An arginine at the end of a helix marks this site on a TIR domain-containing protein from Candidatus Uhrbacteria. A short loop follows it, and a second helix lies alongside. The binder is a nanobody.

Target sequence: MKILVLNISGQNPEVDRFLSELRTRIPEVEIQTHESQPGEIHVLWNIQEYLDQGIKFFLLPYTKEGVSNAWIEVIGCQRQGRPVKLLPVMFEGGKAPAGLAAAKYVRMDGGTTDVEREWNLFARGLRK

Starting nanobody: EVQLVESGGGLVQAGGSLRLSCVASGIQNPLLFAAWYRQPPGNERDWVATIFPEVTFIADSVKGRFTVSRDNAKNTLYLQMNSLEPEDTATYYCWDFVDGIWGQGTLVTVSS

The predicted pose of the binder on its target:
């Protein structure tokens, strides 16, 4: 199982902890990271190179530092009927981008949410 | 006190089958988020399978041969092991993610 993290520049401990727990729960998961700058609209990113490696899951962290714009190309691929899946995850201080306001996301933002229920929802997303 | 107890291990010939059980005591709704690991003699502990409430993940090395399941009424996690090979010889452990608890293990020996 191969996942690309669409990360925003900078290190976020909440994201790092989530990825560490993911590796603990599903040790054979392969995780790569794509780094973007906040507000970047020119995509120097080649999604086809990741698709050629067999990546179909794209994890999108919503963090207080922002959200990568790389999701725009993933959605474009989905609209073309390609076998890609965007997996949004909400971390503390994060906001969904306006273009994804109606999209469901997994909640890891530290509220009163049942974290184990959110892990089940994330795991279901990997099996579809 | 919370405890996990594995059972069902033993000696079996290659090509055979075993079903391991992990029974939880002292907790409510145990093993909803749980895993099987195994430790071959003289080696590190290897992941075998993880169960979530609605989905399971199986290590590639045993995919198609092993199945994980749970019986909520009995607070029991199962590992069904089919087409056993000598490389499957190990002490098998269950682990509960929520409580962070390991069982003491059950030994499986697969002979040629």
């Amino acid at each position: 199982m191969k996942i690309l993290v669409l990360n925003i520049s900078g290190q976020n401990p909440e994201v790092d902890r989530f990825l560490s727990e993911l590796r603990t729960r599903i040790p054979e998961v392969e995780i790569q990271t794509h780094e973007s700058q906040p507000g970047e609209i020119h995509v120097l990113w080649n999604i086809q190179e990741y698709l050629d490696q067999g990546i179909k899951f794209f994890l999108l962290p919503y963090t207080k530092e922002g959200v990568s714009n790389a999701w725009i190309e993933v959605i474009g691929c989905q609209r073309q009927g390609r076998p890609v899946k965007l997996l949004p995850v909400m971390f503390e201080g994060g906001k969904a981008p306006a273009g994804l306001a109606a999209a469901k996301y997994v909640r890891m933002d530290g509220g009163t949410t049942d974290v184990e229920r959110e892990w089940n929802l994330f795991a279901r997303g990997l099996r579809k | 006190e919370v405890q996990l107890v594995e059972s069902g291990g033993g000696l079996v010939q290659a090509g055979g089958s075993l079903r391991l059980s992990c029974v939880a005591s002292g907790i409510q709704n145990p093993l909803l988020f749980a895993a099987w690991y195994r430790q071959p003699p003289g080696n590190e502990r290897d992941w075998v399978a993880t169960i979530f409430p609605e989905v399971t993940f199986i290590a590639d090395s045993v995919k198609g041969r092993f199945t994980v399941s749970r019986d909520n009424a009995k607070n029991t996690l199962y590992l069904q092991m089919n087409s056993l090979e000598p490389e499957d010889t190990a002490t098998y452990y269950c682990w509960d993610f929520v409580d962070g608890i390991w069982g003491q293990g059950t030994l499986v020996t697969v002979s040629s």

All structures and outcomes here are computational predictions, not experimental measurements. Numbering runs sequentially along each chain, with no antibody scheme.

That arginine is the target's Arg25. In the starting design, which is the current lead at the outset, the nanobody's CDR2 reaches from it to the target's second helix, around Asn120 and Ala123. CDR1 meets the target's Glu116, CDR3 covers its Thr24, and the framework rests against its Pro27 and Glu28.

The first step changes phenylalanine 52 to glutamine, and the variant ranks far worse. This CDR2 ring lies against the target's Arg25, Ile26, Trp119 and Ala123, and with glutamine no reliable pose emerges. A flexible amide is probably a poor filling for such a largely nonpolar hollow.

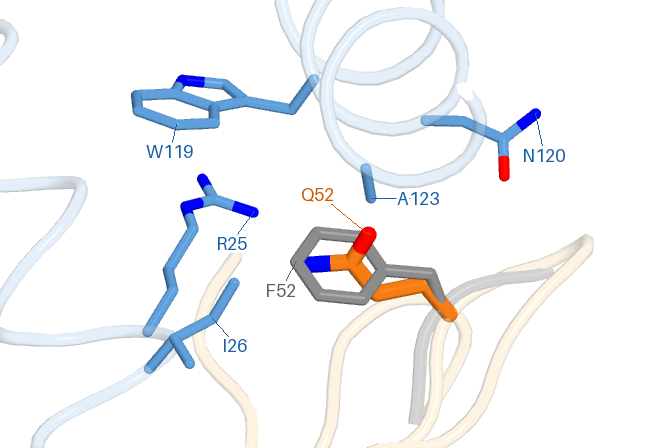
Phenylalanine 52 (gray) to glutamine (orange), overlaid on the earlier pose, with the target's Arg25, Ile26, Trp119 and Ala123 in blue. The close-ups each come from a single predicted structure, whose polar contacts are dashed; the text follows the consensus of the predictions, so the two can differ.

Changing phenylalanine 97 to tyrosine, in CDR3, leaves predicted affinity about level, and the edit is dropped. Tyrosine keeps the contact with the target's Thr24 and Arg25 and adds hydrogen bonds to their backbone. These may only repay the cost of taking a hydroxyl out of water.

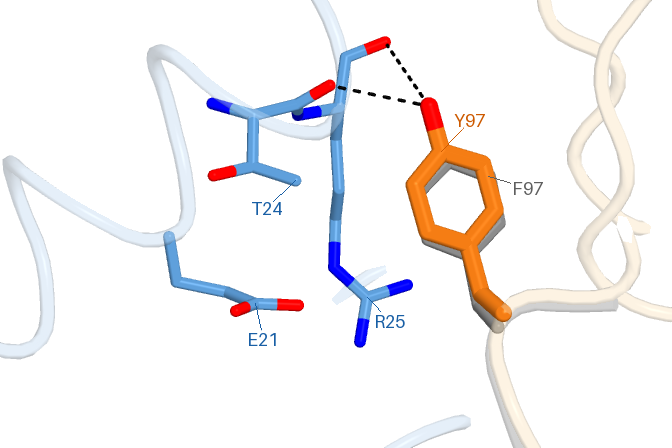
Phenylalanine 97 to tyrosine, beside the target's Thr24 and Arg25.

In CDR1, phenylalanine 33 to tryptophan ranks about the same and is not kept. Phenylalanine touches the target's Glu116 and Asn120, whereas tryptophan keeps only Glu116, and the nanobody's Val98 loses its own contact with that glutamate. Those contacts seem to be worth little.

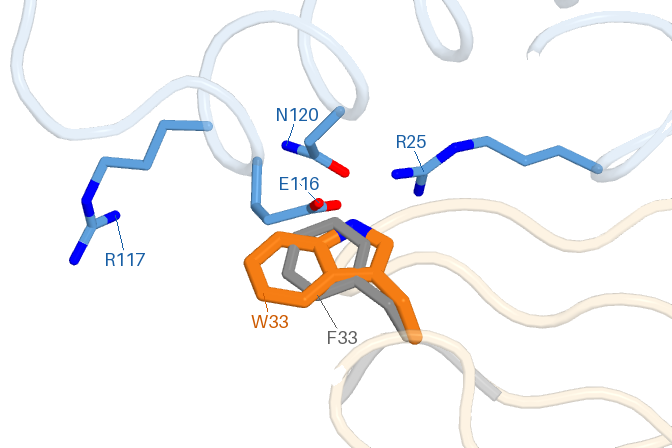
Phenylalanine 33 to tryptophan, near the target's Glu116 and Asn120.

With phenylalanine 57 to glycine, the nanobody is predicted to bind much more weakly. This CDR2 ring spans the target's Met1, Ile26, Ala123, Leu126 and Arg127. Glycine offers no side chain to cover that greasy patch, and the model finds no convincing placement.

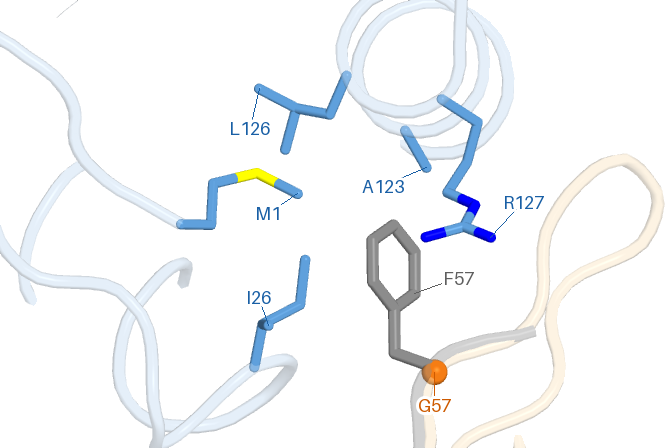
Phenylalanine 57 to glycine, overlaid on the earlier pose, with the target's Met1, Ile26, Ala123, Leu126 and Arg127.

Phenylalanine 52 to tyrosine underperforms badly in silico. The ring remains, yet the pose becomes uncertain. The hollow by the target's Ile26 and Trp119 may have neither room nor a partner for a hydroxyl.

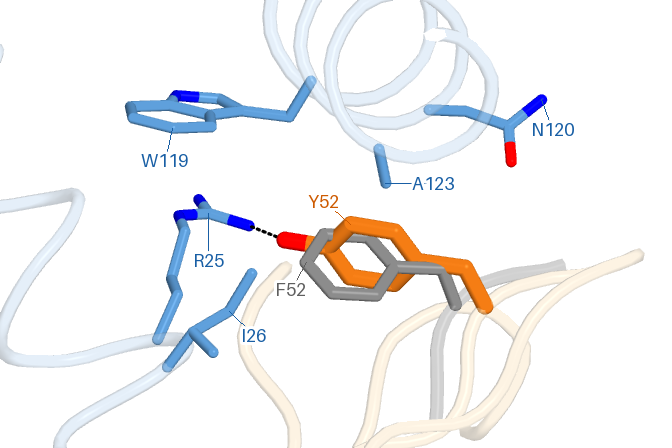
Phenylalanine 52 to tyrosine, among the target's Arg25, Ile26, Trp119 and Ala123.

Next, valine 98 to asparagine ranks better and joins the current lead. Valine presses against the target's Glu116, while asparagine only grazes it. A polar CDR3 side chain may be more comfortable beside an exposed carboxylate, though no new bond accounts for the gain.

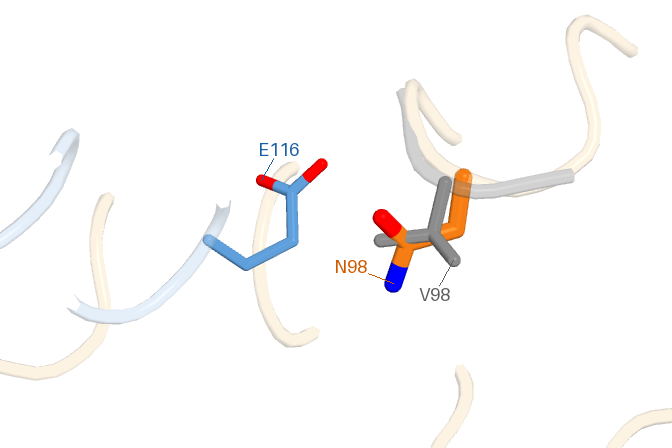
Valine 98 to asparagine, next to the target's Glu116.

Turning phenylalanine 52 to aspartate is expected to hurt severely. No trustworthy pose remains, even with the target's Arg25 nearby as a possible charge partner. Like glutamine and tyrosine, aspartate brings a polar group into a place that appears to need plain hydrocarbon.

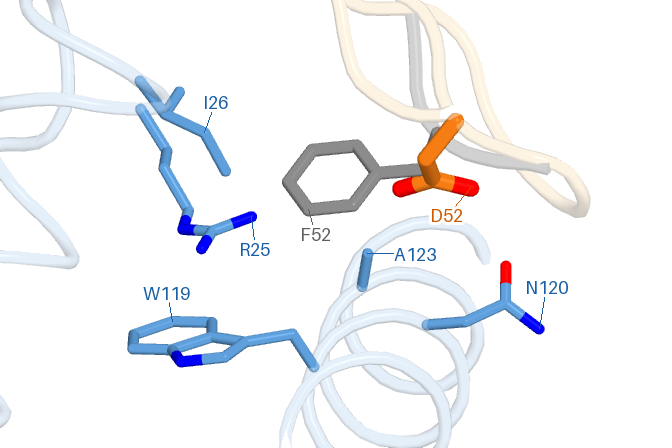
Phenylalanine 52 to aspartate, overlaid on the earlier pose, with the target's Arg25, Ile26 and Trp119.

Isoleucine 58 to alanine makes no real difference in silico, so isoleucine stays. Either CDR2 residue merely brushes the target's Glu28, although the nanobody's Trp47 gains contact with the target's Ile26. This side chain seems peripheral.

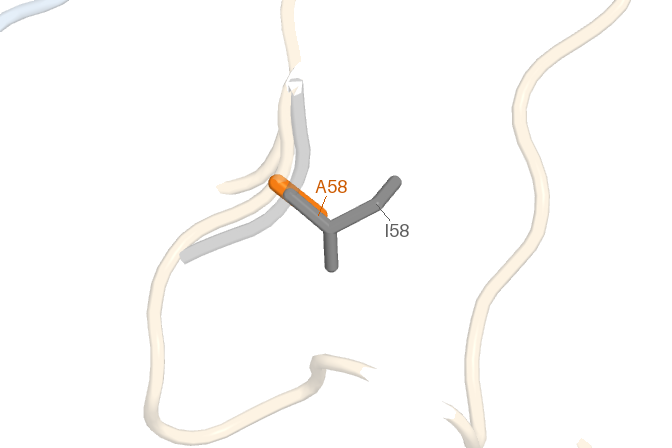
Isoleucine 58 to alanine, with no target residue close enough to draw.

After threonine 56 to proline, predicted affinity is far lower. Threonine hardly reaches the target's Arg127 and proline makes no lasting contact, but the neighbors suffer. The nanobody's Phe52 loses the target's Trp119, and its Glu54 loses both hydrogen bonds to the target's Asn120. Proline's constrained backbone probably distorts CDR2.

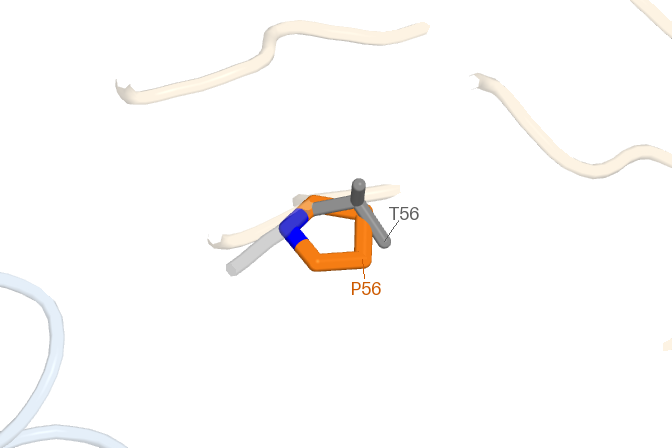
Threonine 56 to proline, with no target residue within drawing range.

The step from phenylalanine 33 to valine outperforms the current lead in silico and is carried forward. The ring's contacts with the target's Glu116 and Asn120 give way to light touches on its Arg25 and Glu116. Less bulk may let the surrounding loops settle more easily against this polar edge.

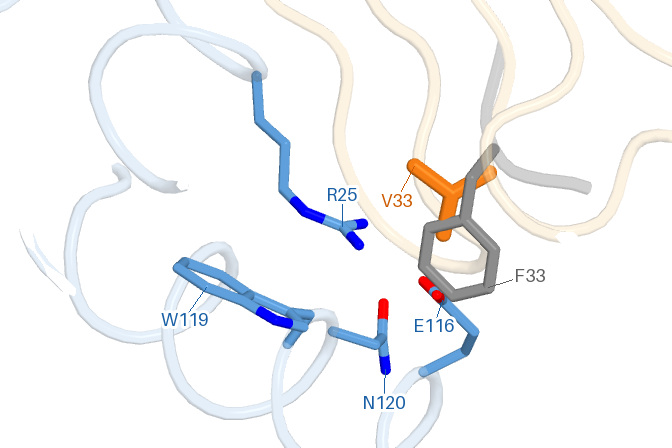
Phenylalanine 33 to valine, near the target's Arg25, Glu116 and Asn120.

Glutamate 54 to leucine ranks much worse. In CDR2, leucine keeps the backbone hydrogen bond to the target's Asn120 and still leans on its Arg124. However, the side-chain hydrogen bond to that asparagine and the salt bridge to that arginine are gone, which suggests the carboxylate is what counts.

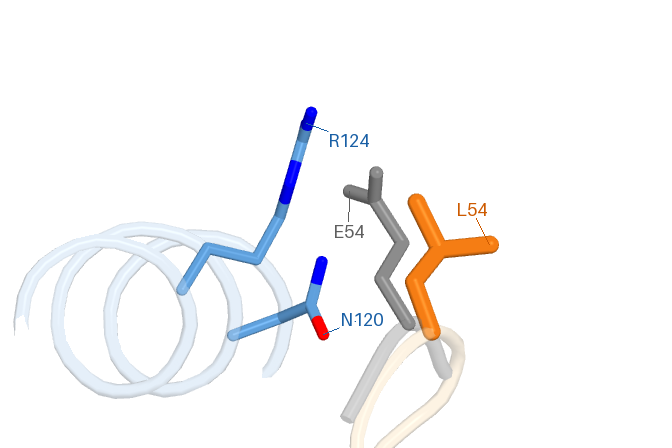
Glutamate 54 to leucine, facing the target's Asn120 and Arg124.

For phenylalanine 57 to valine, predicted affinity is lower. Valine reaches the target's Ile26 but gives up its Met1, Ala123 and Leu126, and the nanobody's Glu54 loses a hydrogen bond to the target's Asn120. New contacts from the nanobody's Trp47 and Val55 do not compensate. Valine has suitable chemistry but seems too small.

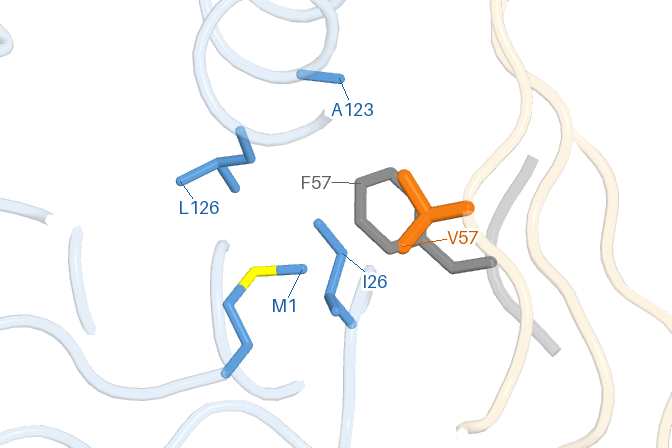
Phenylalanine 57 to valine, with the target's Met1, Ile26, Ala123 and Leu126.

Valine 33 to tyrosine is predicted to bind far more weakly. Where valine makes only light contact, tyrosine lies against the target's Glu116 and Asn120 and hydrogen-bonds to the backbone of its Glu116 and Arg117. The nanobody's Lys63 also comes near the target's Arg127, a like charge. The bulky ring may shift the binder at a cost the new bonds cannot cover.

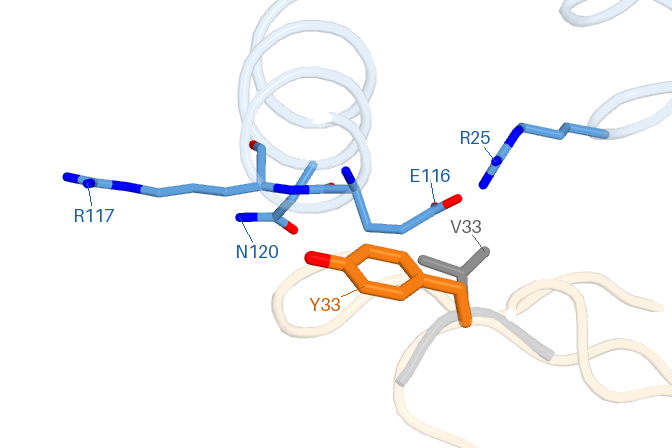
Valine 33 to tyrosine, by the target's Glu116, Arg117 and Asn120.

Valine 33 to tryptophan underperforms in silico. The indole makes fuller contact with the target's Glu116 than valine does, to no benefit. This fits its earlier tie with phenylalanine, since all three aromatic residues now trail valine here.

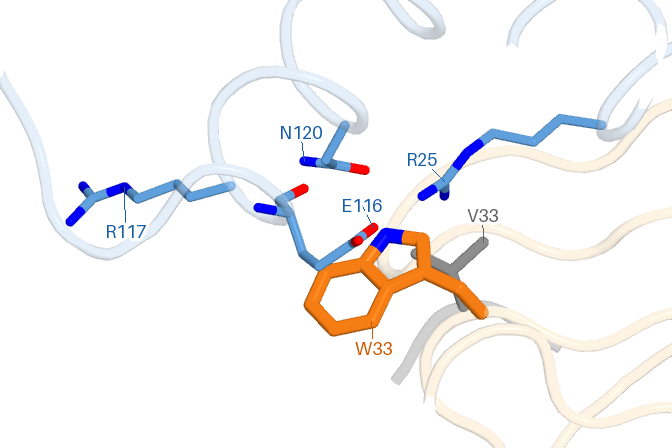
Valine 33 to tryptophan, near the target's Arg25 and Glu116.

Changing phenylalanine 97 to leucine is expected to help, and the variant becomes the current lead. Leucine covers the target's Thr24 and Arg25 as the ring does, and the nanobody's Trp95 regains a contact with that threonine seen in the starting design. The smaller side chain may let CDR3 sit closer.

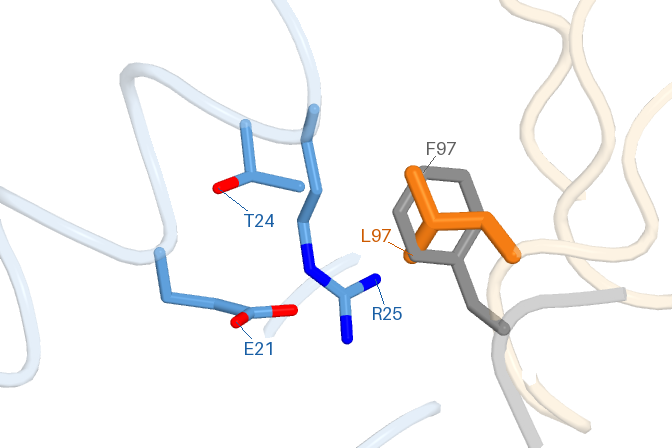
Phenylalanine 97 to leucine, against the target's Thr24 and Arg25.

With phenylalanine 57 to lysine, the design ranks far worse and has no dependable pose. Lysine trades a broad ring for a thin, charged chain, presumably unwelcome both on the target's Met1, Ile26 and Leu126 and beside its Arg127.

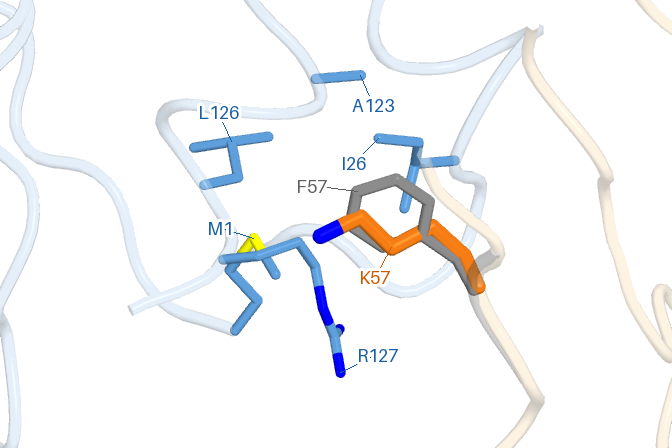
Phenylalanine 57 to lysine, overlaid on the earlier pose, with the target's Met1, Ile26, Leu126 and Arg127.

Alanine 59 to glutamate lowers predicted affinity. Both CDR2 residues only skim the target's Glu28, but the nanobody's Asp60 loses its close contact with it. A further negative charge near two carboxylates plausibly pushes them apart.

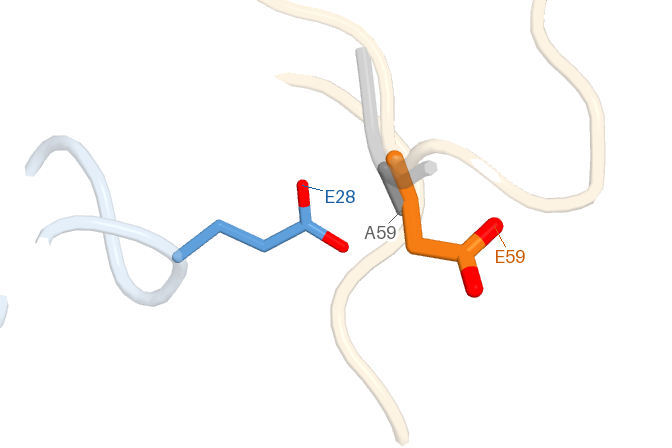
Alanine 59 to glutamate, near the target's Glu28.

Leucine 97 to tyrosine ranks worse. Tyrosine hydrogen-bonds to the target's Glu21 and stays on its Arg25, but leaves its Thr24. The nanobody's Trp95 also loses that threonine, and its Leu32 loses the target's Glu116. Snug packing seems to matter more here than an extra hydrogen bond.

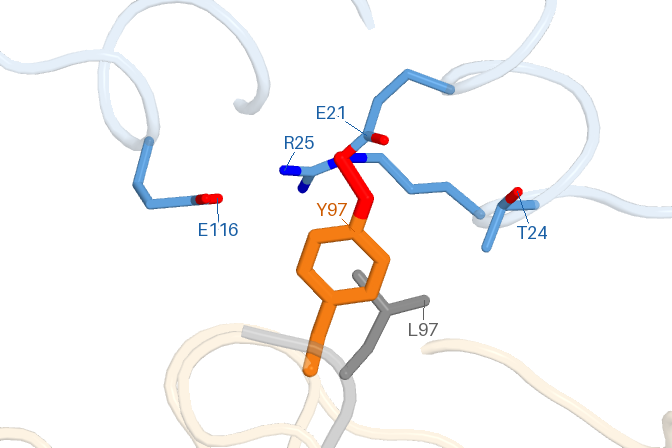
Leucine 97 to tyrosine, with the target's Glu21, Thr24, Arg25 and Glu116.

The best design overall carries Val33, Leu97 and Asn98. It ranks far better than the start, and its interface is modelled with confidence.

Final nanobody: EVQLVESGGGLVQAGGSLRLSCVASGIQNPLLVAAWYRQPPGNERDWVATIFPEVTFIADSVKGRFTVSRDNAKNTLYLQMNSLEPEDTATYYCWDLNDGIWGQGTLVTVSS

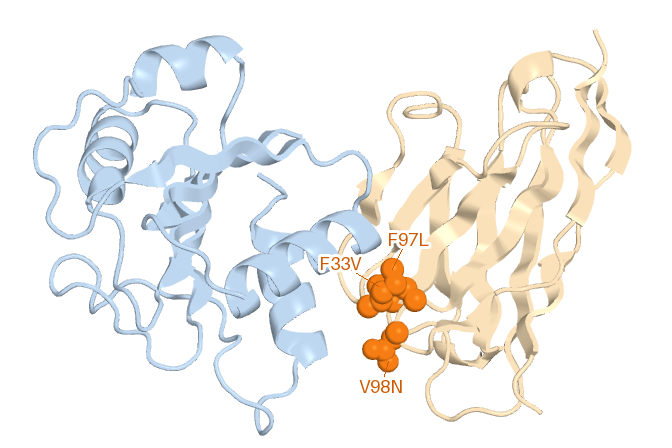
The final complex, with the target pale blue, the nanobody pale orange and the changed side chains as orange spheres.

The predictions favor a binder anchored by CDR2. Its Phe52 fills the hollow formed by the target's Arg25, Ile26, Trp119 and Ala123, and its Phe57 covers the patch around the target's Met1 and Leu126. Both appear to need a large, wholly nonpolar ring. The binder's Glu54 supplies the carboxylate that pairs with the target's Asn120 and Arg124.

Around that core, the models prefer modest side chains on the binder: valine at 33, leucine at 97 over the target's Thr24 and Arg25, and polar asparagine at 98 beside the target's Glu116. They disfavor polar or smaller replacements for the two anchoring rings, loss of the acid at 54, proline at 56, added negative charge at 59, and aromatic bulk at 33 or 97, even when it brings new hydrogen bonds.